The target is Prostate and testis expressed 1, from Chiroptera.

Target sequence: MDRSLLRGLPVLFCCFRVLSGSFLDREYADSVQCTMCHIKFPGQKCTKGRGICFATTEEACTVGTIVKSDGTPWLTFMGCLKNCANVNNIKWSIYFVNFQCCRSHHFCNEQI

Starting nanobody (VHH) binder, numbered sequentially along the chain: EVQLVESGGGLVQAGGSLRLSCVASGITDPLLVMAWYRQPPGNERDWVATIFADRTFYADSVKGRFTVSRDNAKNTLYLQMNSLEPEDTATYYCWDVMRDIWGQGTLVTVSS

Backbone model:
């Protein structure tokens, strides 16, 4: 029976705090509330999945949009996305996909 | 007409893994926005994961354990479920968000 496994548990529970390099856990203070919506069509309120998600320090609030080839918006998604980056005009068949990201304030993706 | 057929459900012990598949037929455009929902016995359907173009989104309860992916050459959506827990027991449905079409569901039972 290996006793090293039992002694590893207390270290595992403590390592979370040391990884930040600060006992003031500033990362949780950077959490941002984001609007969540799984389906939003143009001119309508959120049809499905309306809610709130909490973006961690690795996440941002996002708005994803699908646009037809003529520039007409079609479908919008809102939520929290890890390693969010702004991208424009990713082509998918006859559609284009855009993502915009923000962390400036709570619900910043509501107004993108 | 687009039809979605889920498969891969079954009985698995806690801590185990399953991979669900959702095959789309009758499509003329690529699968762009797809989601997995689940319905625990006697409860409402709960969101599990969404793939929106090349981006993926997960419910907090499954983050780090479940992975959604898509193979457009096979018109198939996947859900890889690892570290399964009894509370993951449900009928799992795939959803083509843009066409608003649901599959018939596949039952996953996780025993302790």
């Amino acid at each position: 029976m290996d006793r090293s496994l039992l002694r590893g548990l207390p270290v595992l529970f403590c390592c979370f705090r040391v990884l930040s390099g600060s006992f003031l856990d500033r990362e949780y203070a950077d959490s941002v509330q984001c609007t969540m919506c799984h389906i939003k069509f143009p001119g309508q309120k959120c049809t499905k999945g309306r809610g709130i998600c909490f973006a961690t320090t690795e996440e941002a609030c996002t708005v994803g949009t699908i646009v037809k080839s003529d520039g007409t918006p079609w479908l919008t998604f809102m939520g929290c996305l890890k390693n969010c980056a702004n991208v424009n005009n990713i082509k998918w068949s006859i559609y284009f996909v855009n993502f915009q990201c923000c962390r400036s304030h709570h619900f910043c993706n509501e107004q993108i | 007409e687009v039809q979605l057929v889920e498969s891969g459900g079954g009985l698995v012990q806690a801590g185990g893994s399953l991979r669900l598949s959702c095959v789309a037929s009758g499509i003329t455009d690529p699968l762009l926005v797809m989601a997995w929902y689940r319905q625990p016995p006697g409860n409402e359907r709960d969101w599990v994961a969404t793939i929106f173009a090349d981006r993926t989104f997960y419910a907090d309860s499954v983050k780090g354990r479940f992975t959604v992916s898509r193979d457009n050459a096979k018109n198939t959506l996947y859900l890889q479920m690892n570290s399964l827990e009894p509370e993951d027991t449900a009928t799992y449905y795939c959803w083509d968000v843009m066409r608003d079409i649901w599959g018939q569901g596949t039952l996953v039972t996780v025993s302790s």

All structures and binding changes described here are computational predictions, not laboratory measurements.

## Design 1

The binder mutant Leu31→Gly + Trp95→Glu is predicted to be affinity-enhancing and becomes the running best. In CDR3, Trp95 lay against target Ile39 and Lys48, whereas Glu95 forms a salt bridge with Lys48. Position 31, in CDR1, only grazes target Trp92 before and after. Binder Pro30 gains a backbone hydrogen bond to that tryptophan but loses target Ser93, and binder Ala53 loses target Val97. Charge pairing plausibly helps, although neither replacement is tested alone.

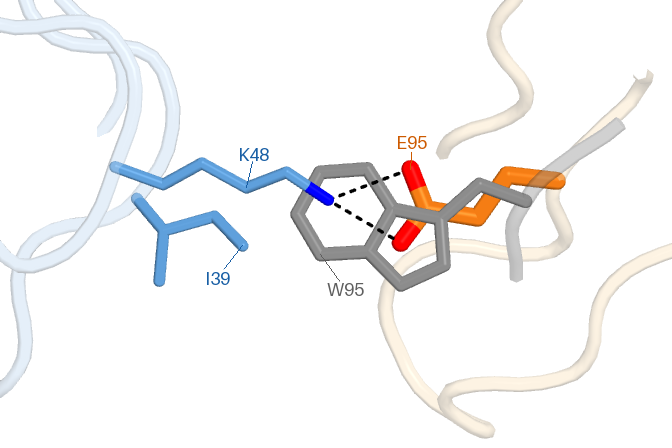
Trp95→Glu beside target Ile39 and Lys48, with the old side chain gray, the new one orange and target residues blue. Here and below, any dashes link polar atoms that lie close in one sampled model; only those that persist from model to model count as bonds in the text.

## Design 2

As a variant of the running best, Phe57→Leu is predicted to be a much weaker binder and is discarded. In CDR2, Phe57 spans target Thr62, Phe77, Cys80 and Leu81. Leucine keeps Phe77 and Leu81 and adds Gly79, but loses Thr62 and Cys80. Hydrophobicity alone seems insufficient where a broad, flat ring fitted.

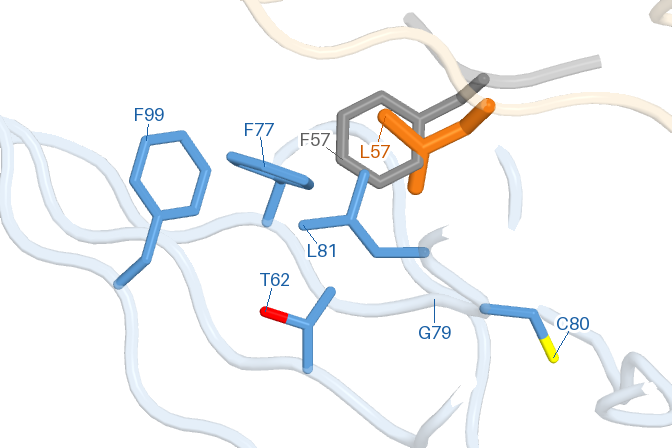
Phe57→Leu with target Thr62, Phe77, Gly79, Cys80 and Leu81.

## Design 3

With Pro30→Val + Phe52→Trp, the binder is expected to bind less avidly, and the pair is not kept. Val30 makes no lasting contact, giving up proline's packing and backbone hydrogen bond with target Trp92. In CDR2, Trp52 retains the phenylalanine's contacts with target Gly64, Ile66, Phe77, Val97 and Phe99 and adds Thr65. Either the lost CDR1 contact or the bulkier ring could be responsible.

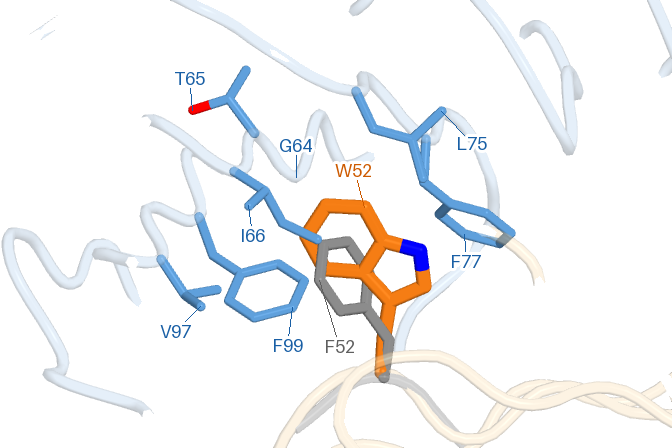
Phe52→Trp with target Gly64, Thr65, Ile66, Phe77, Val97 and Phe99.

## Design 4

Phe52→Arg is modeled here and appears to impair binding severely, so Phe52 stays. The variant cannot be placed reliably on the target, leaving its contacts unknown. Phe52 occupies a largely nonpolar patch that includes target Ile66, Phe77, Val97 and Phe99, where burying a charge would probably be costly.

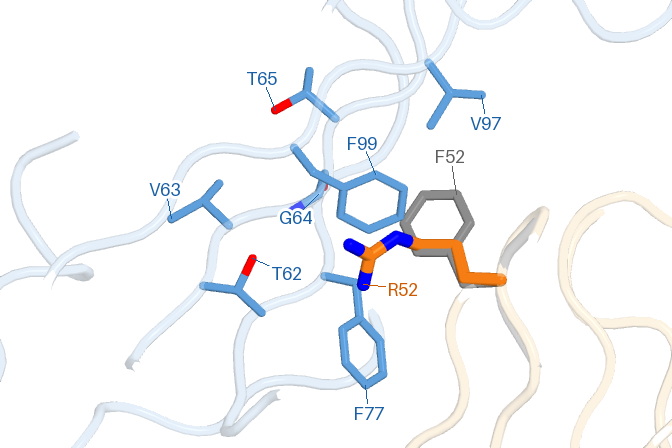
Phe52→Arg, overlaid on the running best's pose, with target Gly64, Thr65, Phe77, Val97 and Phe99.

## Design 5

The mutant Arg55→Met is predicted to be strongly affinity-reducing and is dropped. Both side chains at this CDR2 position rest against target Leu81 and Phe99, so the local contacts do not explain the result. Elsewhere, binder Pro30 loses its hydrogen bond to target Trp92 and binder Phe52 loses target Gly64, suggesting a shift in how the binder sits.

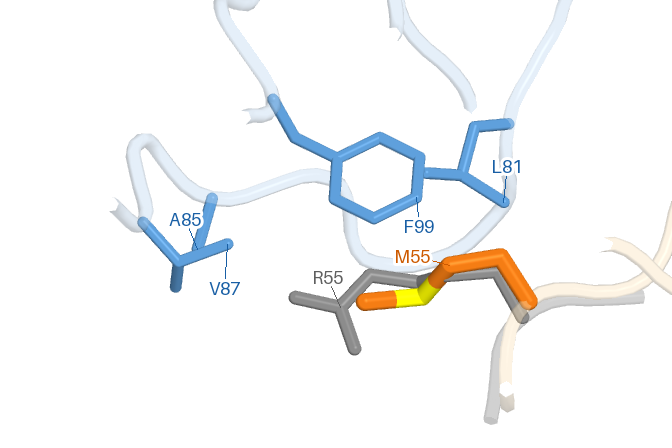
Arg55→Met with target Leu81, Ala85, Val87 and Phe99.

## Design 6

Phe52→Leu + Phe57→His gives a far weaker predicted binder than the running best and is set aside. Leu52 no longer reaches target Gly64 or Ile66. His57 hydrogen-bonds to the backbone of target Cys80 but loses Thr62 and Leu81. In CDR3, Met98 exchanges target Ile66 and Tyr95 for Leu75, and Asp100 gains a salt bridge to target Lys48. The new polar contacts apparently cannot offset the reduced nonpolar packing.

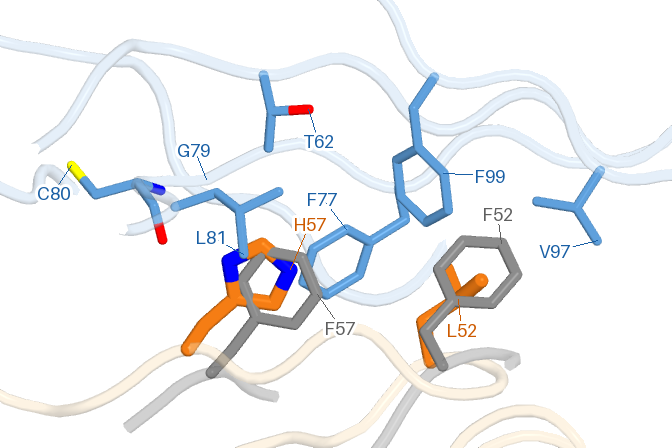
Phe52→Leu + Phe57→His with target Thr62, Phe77, Cys80, Leu81, Val97 and Phe99.

## Design 7

With Asp29→Arg + Thr50→Ser, the modeled binder may well bind less avidly, and the running best stands. In CDR1, Arg29 hydrogen-bonds to target Ser93 as aspartate did, and also lies against it. In CDR2, Ser50 lacks threonine's methyl group and loses target Phe77. Binder Ala53 loses target Trp92, while framework Asp60 and Lys63 add contacts with target Phe54 and Glu59, respectively. The lost packing may matter, but the replacements cannot be separated.

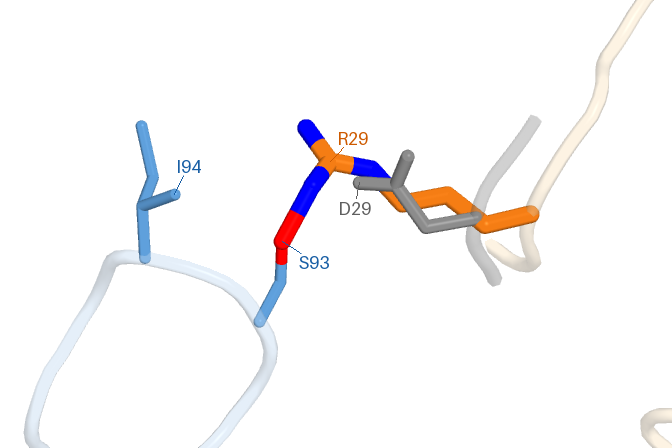
Asp29→Arg with target Ser93 and Ile94.

## Design 8

In the model, Asp29→Ser appears to enhance binding, and it joins the running best. Asp29 hydrogen-bonded to target Ser93, whereas Ser29 only brushes it, so the contacts do not account for the gain. A small, neutral residue may be easier to accommodate beside this target loop.

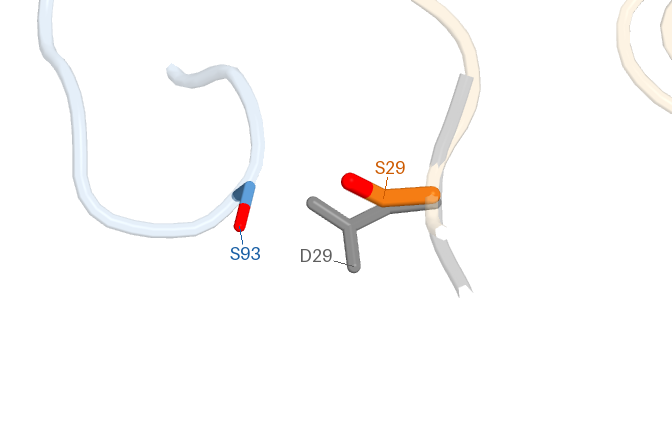
Asp29→Ser with target Ser93.

## Design 9

The mutant Val33→Leu is predicted to be affinity-enhancing and is carried forward. In the running best, this CDR1 valine made only marginal contact with target Ile66. The longer leucine reaches target Leu75 and Phe77, probably filling nonpolar space against the strand that carries them.

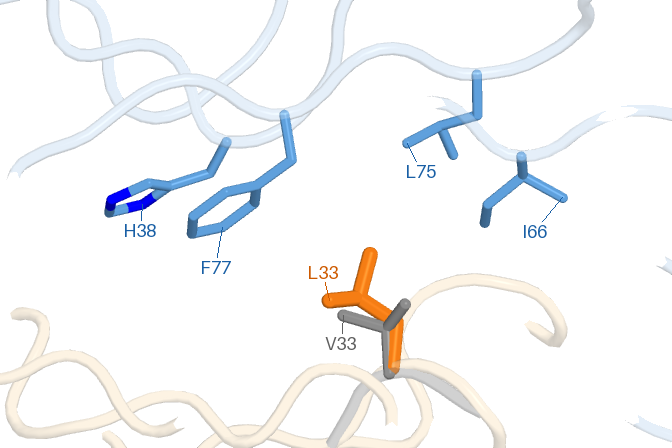
Val33→Leu with target Ile66, Leu75 and Phe77.

## Design 10

Relative to the running best, Ser29→Tyr + Phe57→Trp is predicted to be a much weaker binder and is not retained. Tyr29 extends over target Ser93 and Tyr95, well beyond serine's slight contact. Trp57 keeps target Phe77, Cys80 and Leu81 and hydrogen-bonds to the Cys80 backbone, but loses Thr62. Binder Leu33 also loses target Leu75. One or both of the large rings may disturb the fit despite the new contacts.

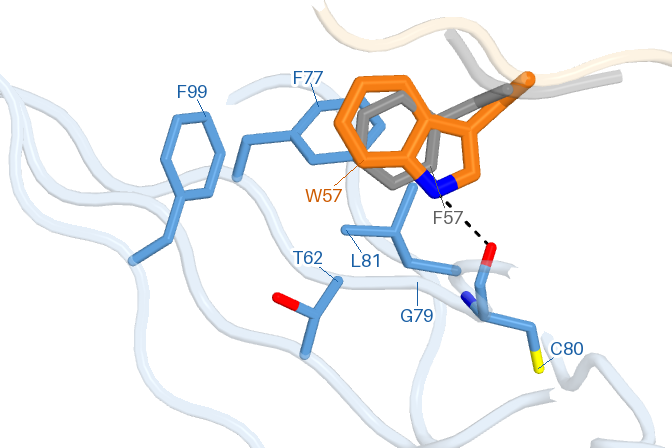
Phe57→Trp with target Thr62, Phe77, Cys80 and Leu81.

## Design 11

With Phe52→Leu + Met98→Phe, the binder is expected to bind about as well as before, and the running best is unchanged. Leu52 keeps target Ile66, Phe77 and Phe99 but loses Gly64 and Val97. Phe98 keeps target Ile66 and Trp74 and trades Tyr95 for Leu75, which binder Leu33 no longer contacts. Binder Lys63 gains a hydrogen bond to the backbone of target Phe54. Leucine is thus tolerated at position 52 here, though whether Phe98 compensates for it is unresolved.

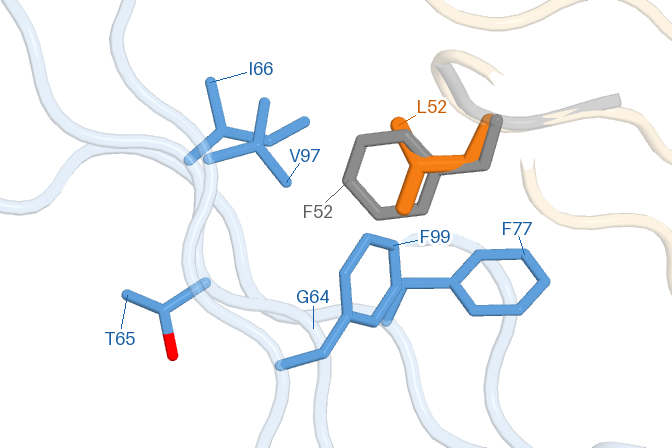
Phe52→Leu with target Gly64, Ile66, Phe77, Val97 and Phe99.

## Design 12

When modeled, Arg55→Val + Phe57→Val appears to impair binding greatly, and both replacements are discarded. No dependable binding geometry emerges. The original side chains together cover target Thr62, Phe77, Cys80, Leu81 and Phe99, a surface that short, branched valines probably cannot span.

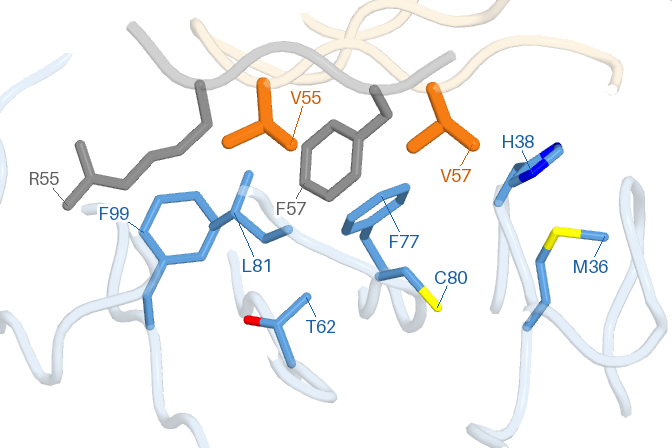
Arg55→Val + Phe57→Val with target Thr62, Phe77, Cys80, Leu81 and Phe99.

## Design 13

The mutant Leu32→Arg + Phe52→Leu is predicted to be strongly affinity-reducing and is dropped. Its position on the target is uncertain. In the running best, Leu32 of CDR1 nestles against target Ile66, Trp92 and Val97, adjoining the patch under Phe52. Because Leu52 was tolerated in design 11, a charge among these nonpolar residues is the likelier cause, although Phe98 accompanied it there.

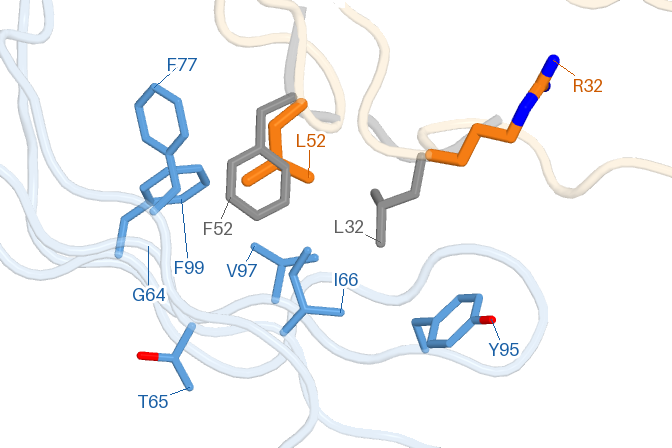
Leu32→Arg + Phe52→Leu with target Ile66, Phe77, Tyr95, Val97 and Phe99.

## Design 14

Phe57→Met is computed to be a far weaker binder than the running best, which is retained. Like leucine, methionine keeps target Phe77 and Leu81 but loses Thr62 and Cys80. Binder Leu33 also loses target Leu75. A flexible nonpolar chain seems a poor substitute for the rigid ring.

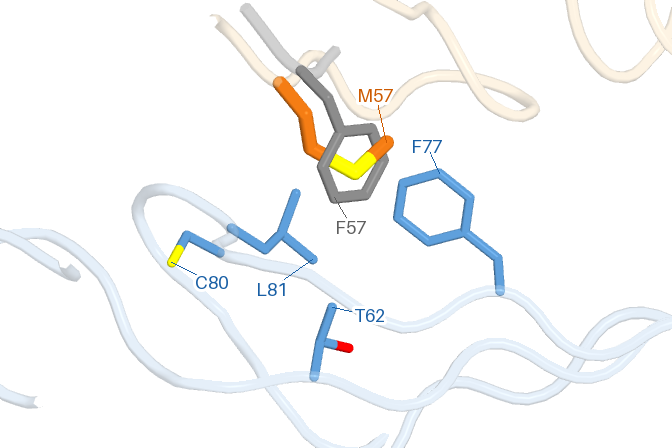
Phe57→Met with target Thr62, Phe77, Cys80 and Leu81.

## Design 15

With Phe57→Asp, the binder is expected to bind much less avidly, and the replacement is not adopted. The prediction does not settle on a trustworthy complex. Aspartate removes the ring and would bring a negative charge close to target Phe77 and Leu81, both likely penalties.

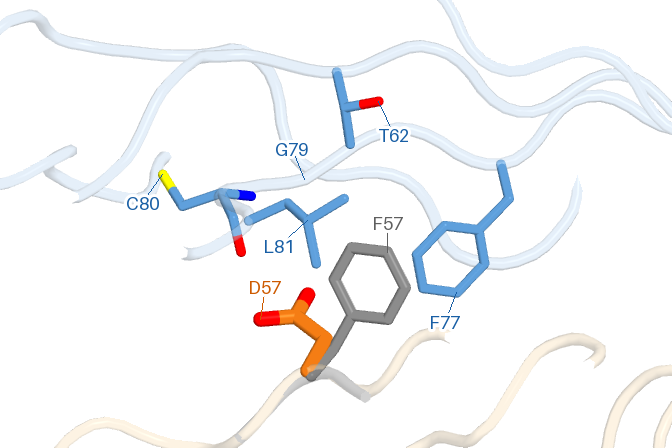
Phe57→Asp, overlaid on the running best's pose, with target Thr62, Phe77, Cys80 and Leu81.

## Design 16

The modeled pair Thr56→Ser + Phe57→Tyr appears to impair binding and is set aside. Position 56, in CDR2, only skims target Leu81 before and after, and Tyr57 preserves the phenylalanine's contacts. Binder Ala53 gains target Phe99 and binder Arg55 hydrogen-bonds to the backbone of target Ala85, but binder Leu33 loses target Phe77. The decline is milder than in other designs altering position 57, perhaps because the ring shape survives. The contacts do not clearly identify its cause.

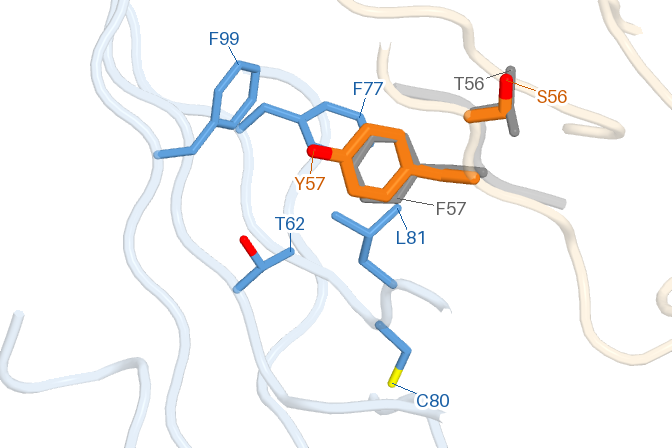
Thr56→Ser + Phe57→Tyr with target Thr62, Phe77, Cys80 and Leu81.

## Design 17

The mutant Phe52→His is predicted to be strongly affinity-reducing and is not kept. No bound arrangement is predicted with assurance. Histidine is aromatic but polar, and probably suits target Ile66, Phe77, Val97 and Phe99 poorly. Together with the arginine and leucine results, this suggests that nonpolar character matters more here than a ring.

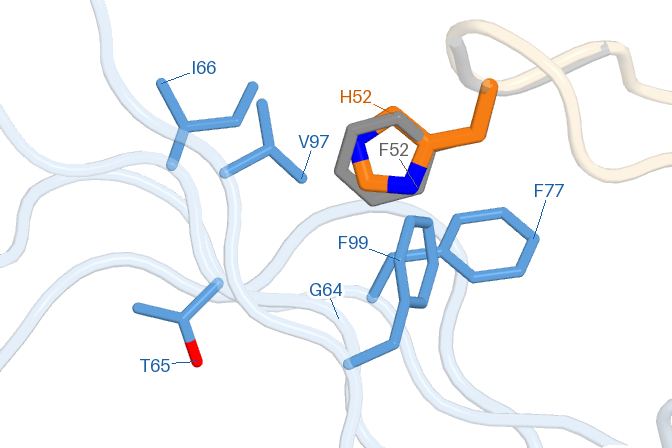
Phe52→His, overlaid on the running best's pose, with target Gly64, Ile66, Phe77, Val97 and Phe99.

## Final design and target preferences

The overall best is design 9, which carries Asp29→Ser + Leu31→Gly + Val33→Leu + Trp95→Glu. It has a confidently modeled interface and is predicted to bind far better than the starting nanobody.

Final sequence: EVQLVESGGGLVQAGGSLRLSCVASGITSPGLLMAWYRQPPGNERDWVATIFADRTFYADSVKGRFTVSRDNAKNTLYLQMNSLEPEDTATYYCEDVMRDIWGQGTLVTVSS

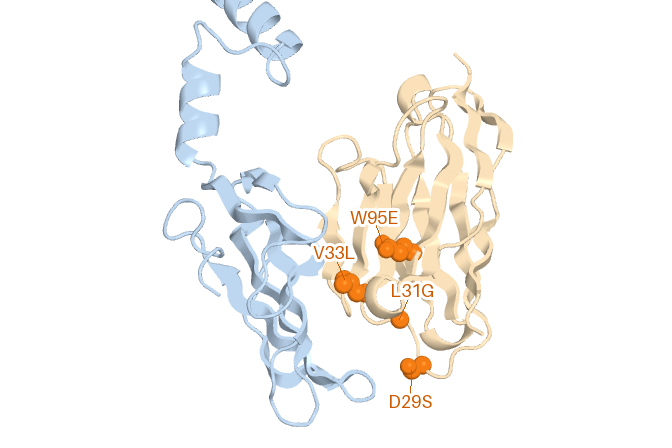
The final complex, with the target pale blue, the binder pale orange and side chains that differ from the start as orange spheres.

The predictions favor close nonpolar coverage of the target's strands by CDR1 and CDR2. Binder position 57 prefers phenylalanine, spanning target Thr62, Phe77, Cys80 and Leu81, and every design that replaces it fares worse. Position 52 favors a sizable nonpolar side chain over target Ile66, Phe77, Val97 and Phe99, with phenylalanine the best supported and leucine tolerated in one combination. Leucine outperforms valine at position 33, where it reaches target Leu75 and Phe77. Arginine is preferred to methionine at position 55, beside target Leu81 and Phe99.

Around this core, serine is favored over aspartate at binder position 29. Evidence from paired replacements also supports Glu95 opposite target Lys48, introduced together with Gly31, and keeping Pro30 and Leu32 against target Trp92 and Thr50 against target Phe77. In CDR3, position 98 accommodates methionine or, alongside Leu52, phenylalanine against target Ile66 and Trp74.

The predictions disfavor charged or polar side chains at binder positions 52 and 57, probably a charge at 32, and the exchange of well-fitted nonpolar packing for additional hydrogen bonds.